Our target is a polyketide cyclase from Alphaproteobacteria.

Here is its sequence: MARVAKEIDVGASPKRVWDSLVQFEGYGAWTQAARIRGELKPGGKMDYGILLRRGRISPFYFNLPGNVVALEPLGLISWEAGLRRVLLMEFAIHISPRLDGARVLQSVEVSGPMARVIGRHLGRLFGAHFDCISGDLQERFGGGSQFNGRRRGKPLRVSQP

And here is the starting minibinder: DEEEERKFIKGILKAAKKALKIAREIRRRGPMSKEAKERLYRIIAFLKFLKELAKSVLKESEQ

Computed backbone of the complex, before any changes:
């Protein structure tokens, strides 16, 4: 079993973040990493398209059909994809309030017999995917430690790798 | 070893291609319940995902 997670802070309310995440038709305005189609309700069908890139920006998306598992407006959406007896991918996005915005946690747990075989590769794929989504959210909403009001005036040139 | 991993991923690619061919033939052959059609759709989508993942990993290792 493999688990990958990425946590960021953004400079927007949980409601603004939630609205962006569940307005599936609007993803193209802020990210190229994912395209989603589905029914926003427990048990609803969900086609989660993931961009797999190599040296180019390309609109080819790998479709992972699945179902919504849990839905708590403004706080949680979770879904699963794959084949339960072969390879199960359980995704979740948690949103929690912060003083100046929201904290967003993306995660996937990969399980089943195939996870022993390709779990490491899936972990790298989803890790890169979460990095892209996280960067796009921070670009859209601002955030992170550099967005904090006490650090807004700090030049970024010194702390950048 | 990188050569051993590449050989393993090639095996996954071949298996996914063969399974896809079988799954698509099953879909073409006969009447199926709505539940069976949906299950086959998910199997085909999963196999396509595996195929493209394997191809991507192999291309990455060539560079």
């Amino acid at each position: 079993m493999a688990r990958v997670a990425k946590e960021i802070d953004v400079g927007a309310s949980p409601k603004r973040v939630w609205d962006s995440l569940v307005q599936f038709e609007g993803y193209g305005a802020w990210t190229q990493a994912a395209r989603i189609r589905g029914e926003l309700k427990p048990g609803g069908k969900m086609d989660y398209g993931i961009l797999l890139r190599r040296g180019r920006i390309s609109p080819f998306y790998f479709n992972l059909p699945g179902n919504v598992v849990a839905l708590e407006p403004l706080g949680l959406i979770s879904w699963e994809a794959g084949l339960r007896r072969v390879l199960l991918m359980e995704f979740a996005i948690h949103i929690s309030p912060r003083l100046d915005g929201a904290r967003v946690l993306q995660s996937v747990e990969v399980s089943g017999p195939m996870a022993r075989v390709i779990g490491r590769h899936l972990g790298r794929l989803f890790g890169a995917h979460f990095d892209c989504i996280s960067g796009d959210l921070q670009e859209r909403f601002g955030g992170g430690s550099q967005f904090n009001g006490r650090r807004r005036g700090k030049p970024l040139r010194v702390s950048q790798p | 070893d990188e050569e051993e991993e590449r050989k393993f991923i090639k095996g996954i690619l071949k298996a996914a291609k063969k399974a896809l061919k079988i799954a698509r033939e099953i879909r073409r052959r006969g009447p199926m319940s709505k539940e069976a059609k949906e299950r086959l759709y998910r199997i085909i989508a999963f196999l396509k995902f595996l195929k493209e993942l394997a191809k991507s990993v192999l291309k990455e290792s060539e560079q």

Every structure here is computer-generated, and every effect on binding is predicted from those structures rather than measured.

We begin with two binder edits, tyrosine in place of Glu5 and glutamate in place of Phe46. Glu5 hydrogen-bonds to the target's His121, while Phe46 lies against its Gly82, Leu83, Val86 and Leu87. The modelled interaction gets weaker, so the starting design remains our baseline. Tyr5 touches target Val117 and hydrogen-bonds to its backbone, but Glu46 keeps only Leu83. A charge on that greasy patch is the likely problem, though the edits aren't separated.

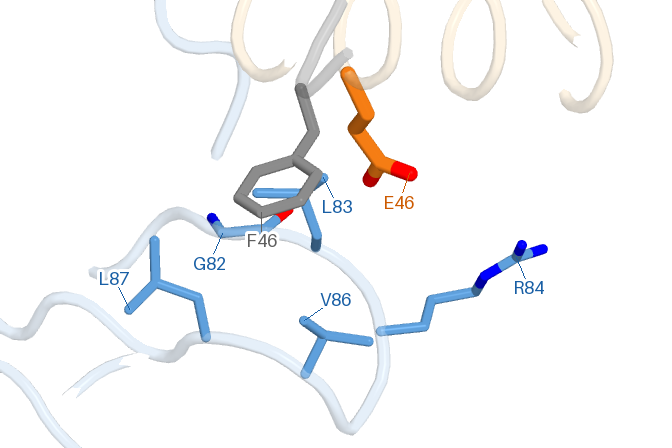
Glutamate in place of Phe46 near target Gly82, Leu83, Val86 and Leu87, with the old side chain gray, the new one orange and the target's residues blue. Dashes in these pictures mark polar contacts in a single prediction; the text counts only contacts that most of the models share.

Next comes tyrosine in place of Glu52, which rests on target Phe62, and tryptophan in place of Gln63, which has no lasting contact. Computed binding hardly moves, and the baseline stays. Tyr52 adds the target's Leu52, to no evident benefit, while Trp63 finds no partner.

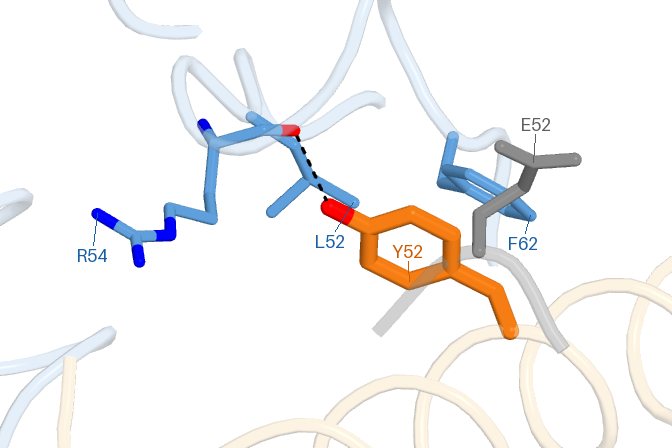
Tyrosine in place of Glu52, with target Leu52, Arg54 and Phe62.

Now take leucine in place of Ala45, which sits against target Pro65, and alanine in place of Glu60, which forms a salt bridge with target Arg54. The pair is predicted to be damaging. Leu45 still meets Pro65, but the salt bridge goes, as does the hydrogen bond from binder Tyr41 to target Asn63. Either the missing charge or crowding by leucine could be responsible.

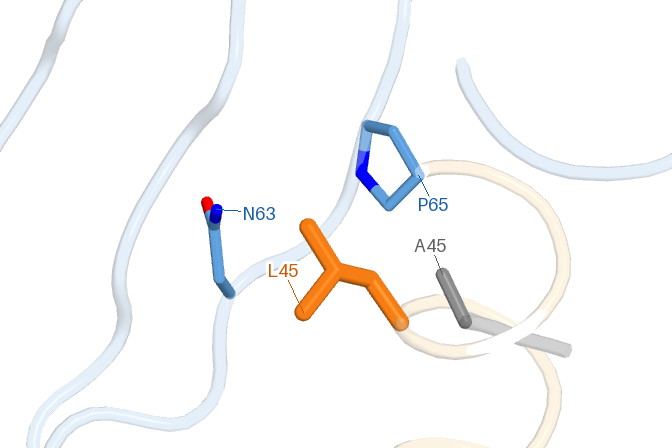
Leucine in place of Ala45, with target Asn63 and Pro65.

What about glycine in place of Ile12 and isoleucine in place of Tyr41? Ile12 grazes target Val117 and Ile118, and Tyr41 leans on target Pro65 while bonding to Asn63. This variant is predicted to be tolerated, without a gain. Neither new residue holds a contact, and binder Phe46 loses target Leu87, but a new salt bridge from binder Arg42 to target Asp47 may compensate.

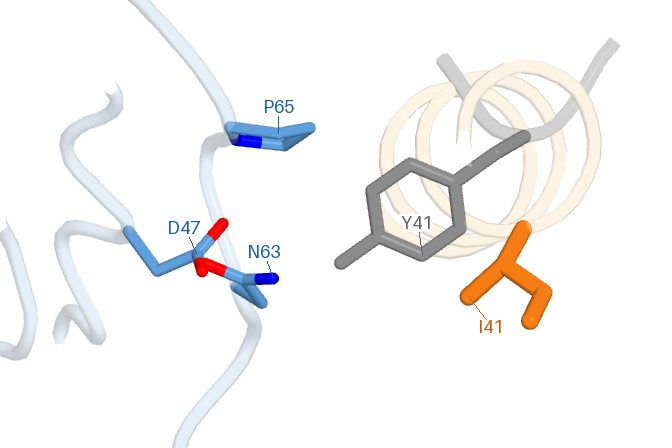
Isoleucine in place of Tyr41, with target Asp47, Asn63 and Pro65.

Then we have asparagine in place of both Tyr41, the partner of target Asn63 and Pro65, and Val57, which touches target His121. Computed binding goes down sharply. No reliable pose emerges, so we have no contacts to read. Since Tyr41 has just proved replaceable, we might suspect the loss of nonpolar Val57, or the cost of putting two asparagines, which are poor helix formers, in one helix.

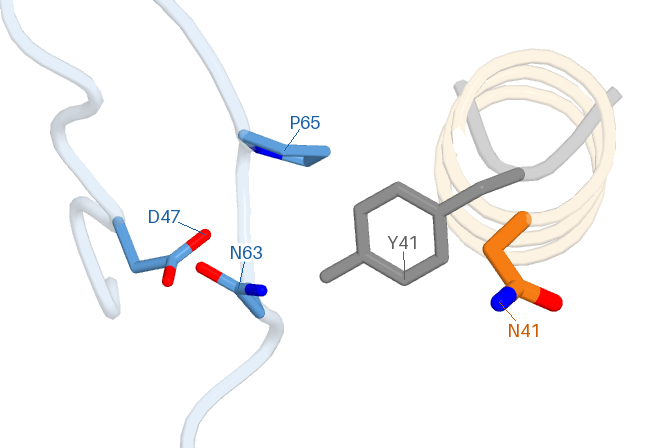
Asparagine in place of Tyr41, with target Asp47, Asn63 and Pro65.

The next variant has threonine in place of Ile9, which brushes target His121, and serine in place of the unengaged Gln63. Here the modelled interaction gets weaker. Thr9 still brushes His121, Ser63 stays free, and the binder even gains contacts, including a salt bridge from Glu5 to target Arg124. The contacts don't explain this result.

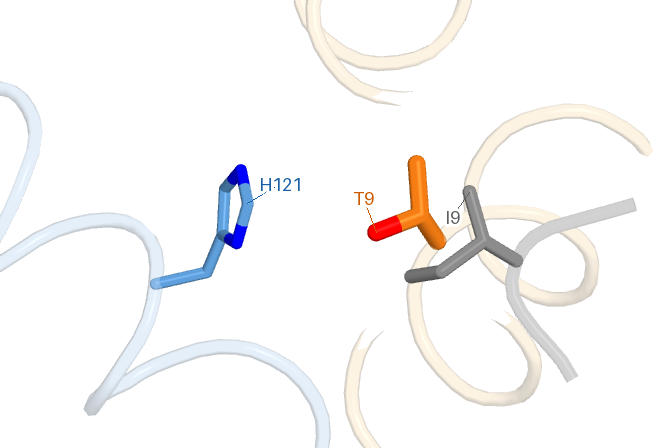
Threonine in place of Ile9, with target His121.

Consider leucine in place of Tyr41, beside target Asn63 and Pro65, with glutamate in place of Lys59, which just reaches target Arg54. The combination is predicted to be harmless, but no improvement. Leu41 lets go of the target, while Glu59 forms a salt bridge with Arg54. Either the effects cancel or neither matters much.

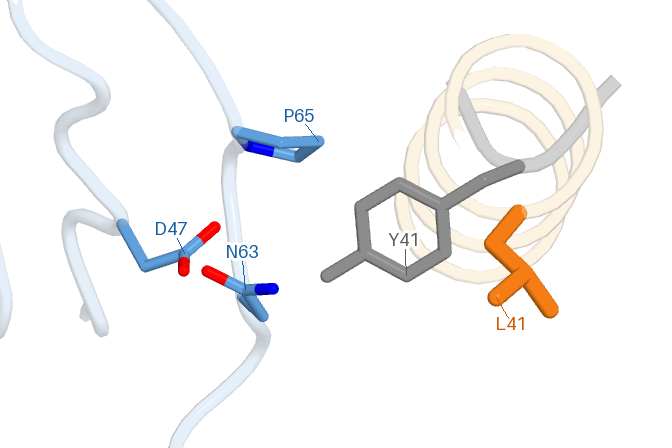
Leucine in place of Tyr41, with target Asp47, Asn63 and Pro65.

Glutamine in place of that same Tyr41 now comes with valine in place of Leu50, which lies against target Met114. Computed binding stays about level. Gln41 makes no lasting contact, again suggesting that the tyrosine is dispensable. Val50 still reaches Met114, so a smaller hydrophobic group seems sufficient there.

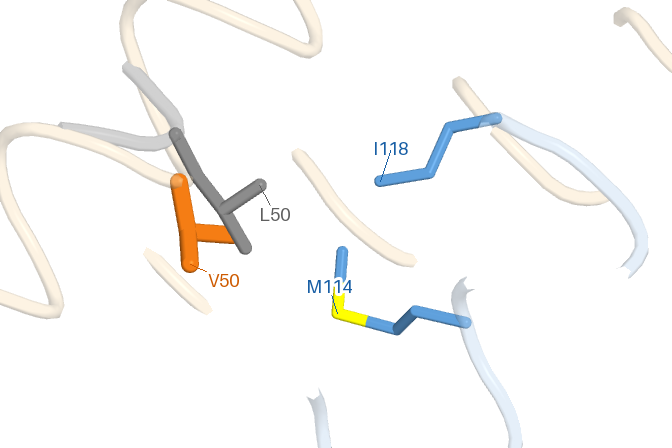
Valine in place of Leu50, with target Met114 and Ile118.

At the binder's tail, we put aspartate in place of both Glu60, the partner of target Arg54, and the free Gln63. The modelled interaction is essentially unchanged. Neither aspartate engages the target, so that salt bridge looks expendable. This shifts suspicion toward Leu45 in the earlier variant that also broke the bridge.

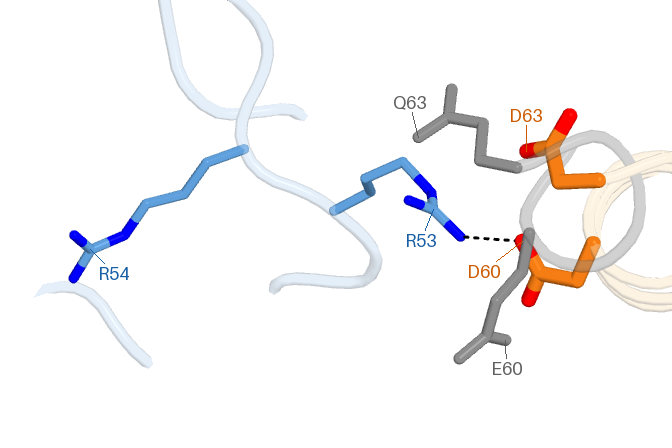
Aspartate in place of Glu60 and Gln63, with target Arg53 and Arg54.

Next is threonine in place of Ile12, in light contact with target Val117 and Ile118, and glutamine in place of Ser61, which has no regular partner. These edits are predicted to be tolerated, leaving the starting design as our baseline. Gln61 stays free, while binder Thr12 and Phe8 both reach target Met114, apparently adding little.

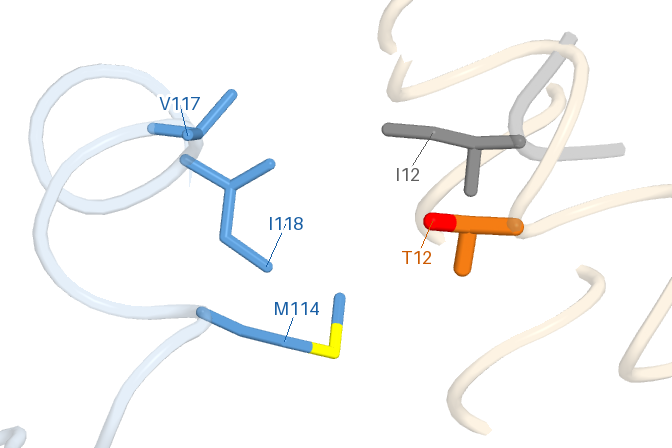
Threonine in place of Ile12, with target Met114, Val117 and Ile118.

Suppose we put tryptophan in place of both Phe49 and the unengaged Gln63. Phe49 nestles among the target's Phe62, Leu64, Met89, Leu122 and Leu125. Computed binding goes down, and the binder can't be placed with confidence. Trp63 appeared earlier without evident harm, so the likelier explanation is that the larger ring doesn't fit the pocket around position 49.

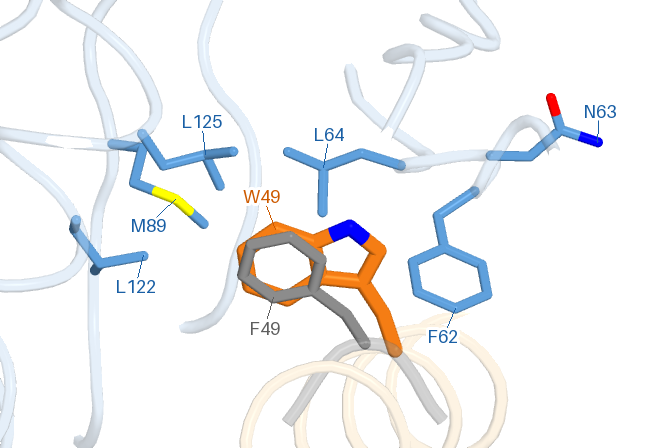
Tryptophan in place of Phe49, with target Phe62, Leu64, Met89, Leu122 and Leu125.

Now we have tryptophan in place of Glu52, which touches target Phe62, and arginine in place of Lys59, which skims target Arg54. The modelled interaction gets stronger, and both edits enter the baseline. Trp52 spans the target's Leu52, Phe62 and Leu125, whereas Arg59 holds no contact, so the broad ring covering hydrophobic surface is the probable cause. Other contacts rearrange too, with binder Phe46 losing target Val86 and Leu87.

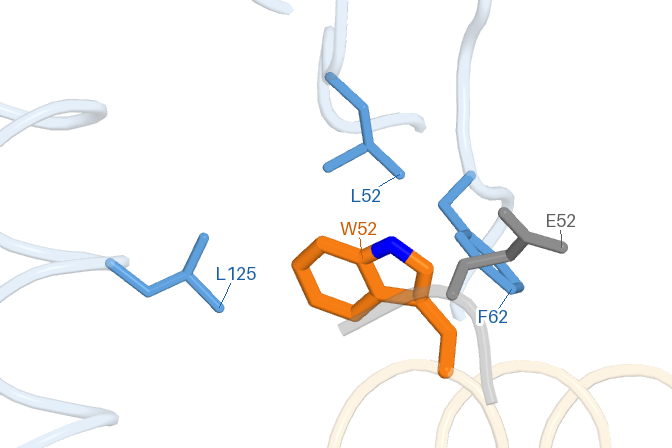
Tryptophan in place of Glu52, with target Leu52, Phe62 and Leu125.

On this baseline, we try tryptophan in place of Ile9, now against target Val117 and Ile118, and leucine in place of Trp52, which covers the patch we just saw. Computed binding is about the same, so neither edit is kept. The pose shifts: binder Leu52 retains only the target's Leu52, while Trp9 meets target Ile118 and His121. Gains on the binder's first helix may offset losses on its second.

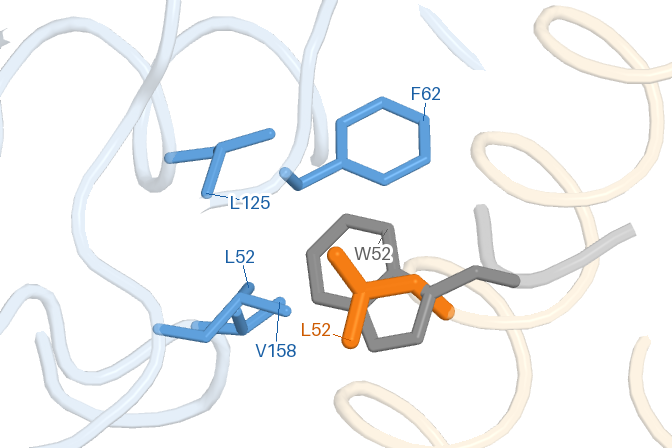
Leucine in place of Trp52, with target Leu52, Phe62 and Leu125.

How about aspartate in place of Glu5, currently touching target Val117, and isoleucine in place of Val57, against target Ile118 and His121? The modelled interaction holds steady, as does the baseline. Both keep their partners, and Asp5 adds a salt bridge to target Arg116. Each edit preserves the side chain's character, which may be why so little changes.

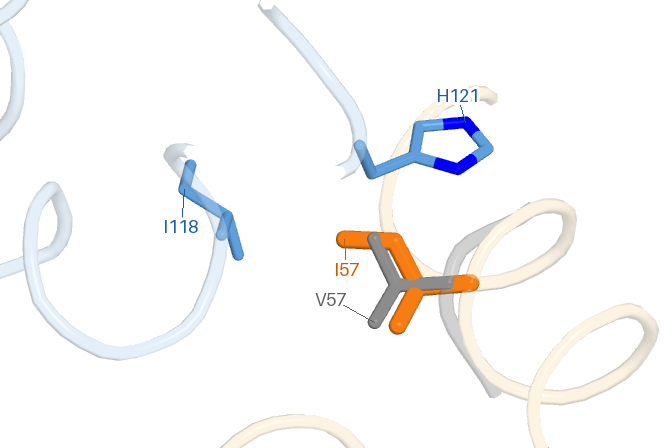
Isoleucine in place of Val57, with target Ile118 and His121.

Then comes leucine in place of Ile43, which has no stable contact in this baseline, and lysine in place of Ser56, which touches and hydrogen-bonds to target His121. This variant is predicted to be advantageous and becomes the baseline. Leu43 only grazes target Leu83, and Lys56 gives up His121, but binder Phe49 regains target Leu122 and Leu125. The benefit may be indirect, through better seating of the helix, and we can't credit either edit alone.

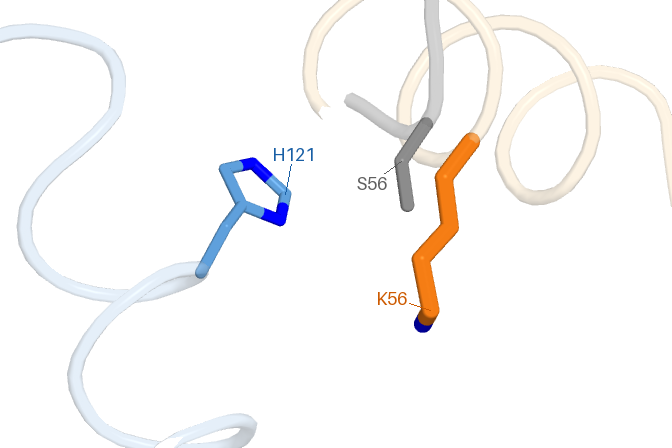
Lysine in place of Ser56, with target His121.

Take methionine in place of Glu38, which lightly touches target Lys45, and leucine in place of Phe49, surrounded by target Phe62, Leu64, Met89, Leu122 and Leu125. Together they are predicted to be harmful. Met38 lies against Lys45, but Leu49 misses Leu64 and Leu125. Leucine probably underfills the pocket, although removing the charge at position 38 could contribute.

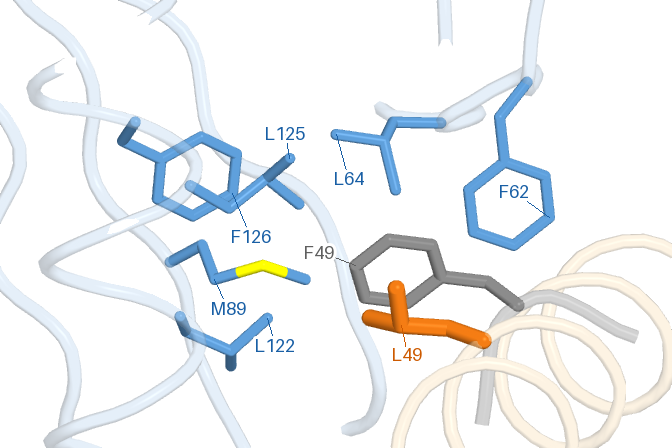
Leucine in place of Phe49, with target Phe62, Leu64, Met89, Leu122 and Leu125.

Next we put lysine in place of Phe8, which rests on target Val117, and phenylalanine in place of Leu53, which contacts target Leu122. Computed binding goes up, and we carry both edits forward. Lys8 keeps Val117, while Phe53 spreads across target Ile118, His121, Leu122 and Leu125. Fuller coverage of that target helix is the likely reason, though no variant isolates it.

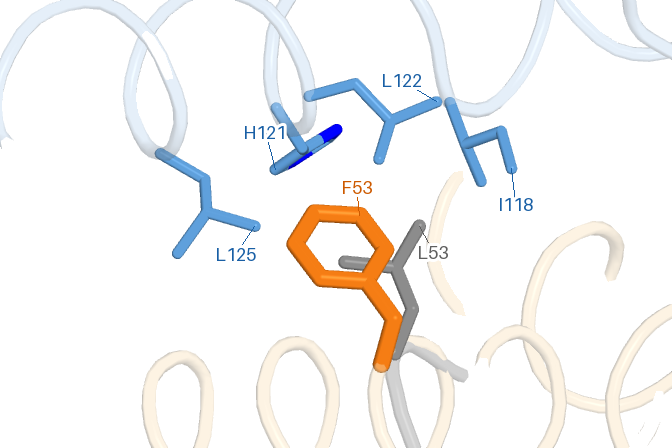
Phenylalanine in place of Leu53, with target Ile118, His121, Leu122 and Leu125.

Now consider asparagine in place of Ala45, against target Pro65, and glutamate in place of Lys48, against target Phe62. The pair is predicted to be harmless, and the baseline stands. Both contacts survive, perhaps because asparagine is compact enough and glutamate, like lysine, offers a short hydrocarbon stretch to the ring.

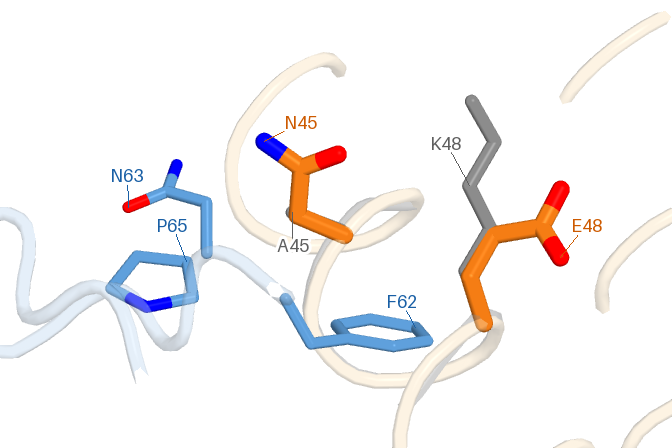
Asparagine in place of Ala45 and glutamate in place of Lys48, with target Phe62, Asn63 and Pro65.

Glutamate in place of Lys48, beside target Phe62, also comes paired with aspartate in place of Glu38, which lies along target Lys45 and forms a salt bridge with it. Computed binding scarcely changes, and neither edit is kept. Glu48 only skims Phe62 and binder Arg42 loses its hydrogen bond to target Asn67, but Asp38 preserves the bridge, suggesting that either acid serves.

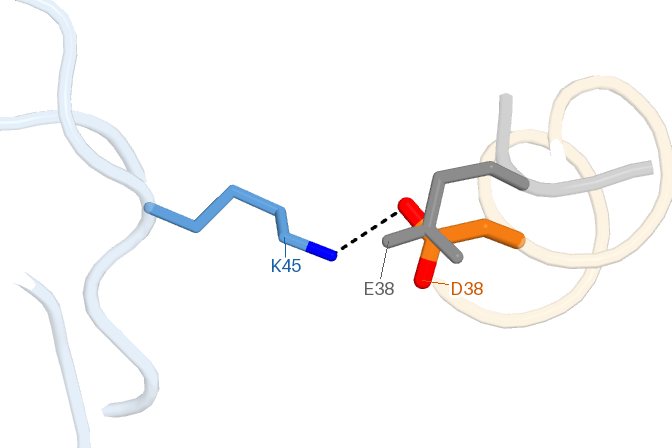
Aspartate in place of Glu38, with target Lys45.

Our best design overall therefore carries Lys8, Leu43, Trp52, Phe53, Lys56 and Arg59. Its modelled interaction is far stronger than the starting design's, and its interface is predicted with confidence.

Here is its sequence: DEEEERKKIKGILKAAKKALKIAREIRRRGPMSKEAKERLYRLIAFLKFLKWFAKKVLRESEQ

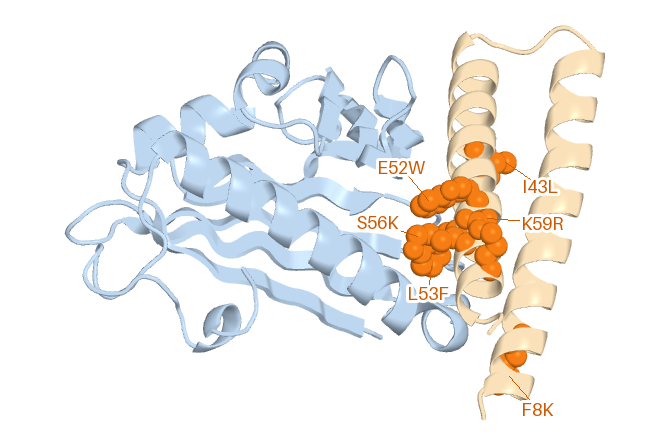
The final complex, with the target pale blue, the binder pale orange and the side chains that differ from the start as orange spheres.

So what does this target want? The predictions favor a cluster of aromatic residues on the binder's second helix. Phe46 covers the target loop around Leu83, Phe49 fits among target Phe62, Leu64, Leu122 and Leu125, and Phe53 lies along the target helix from Ile118 to Leu125. Trp52 extends the cluster to target Leu52, although leucine does about as well there when paired with Trp9. Around these, the binder's nonpolar Leu43, Leu50 and Val57 meet target Leu83, Met114 and His121, respectively.

At the polar edge, the favored design offers an acid at position 38 to target Lys45, and Arg42 to target Asp47, Gly66 and Asn67. Binder positions 41, 48, 60 and 63 look more forgiving, and variants with extra salt bridges bring no clear predicted gain. The things to avoid, remembering that each came with a second edit, are a negative charge at 46, tryptophan or leucine at 49, a bulky leucine at 45, asparagine at 57 and perhaps threonine at 9. Above all, the predictions favor rings sized to fit the target's hydrophobic surface.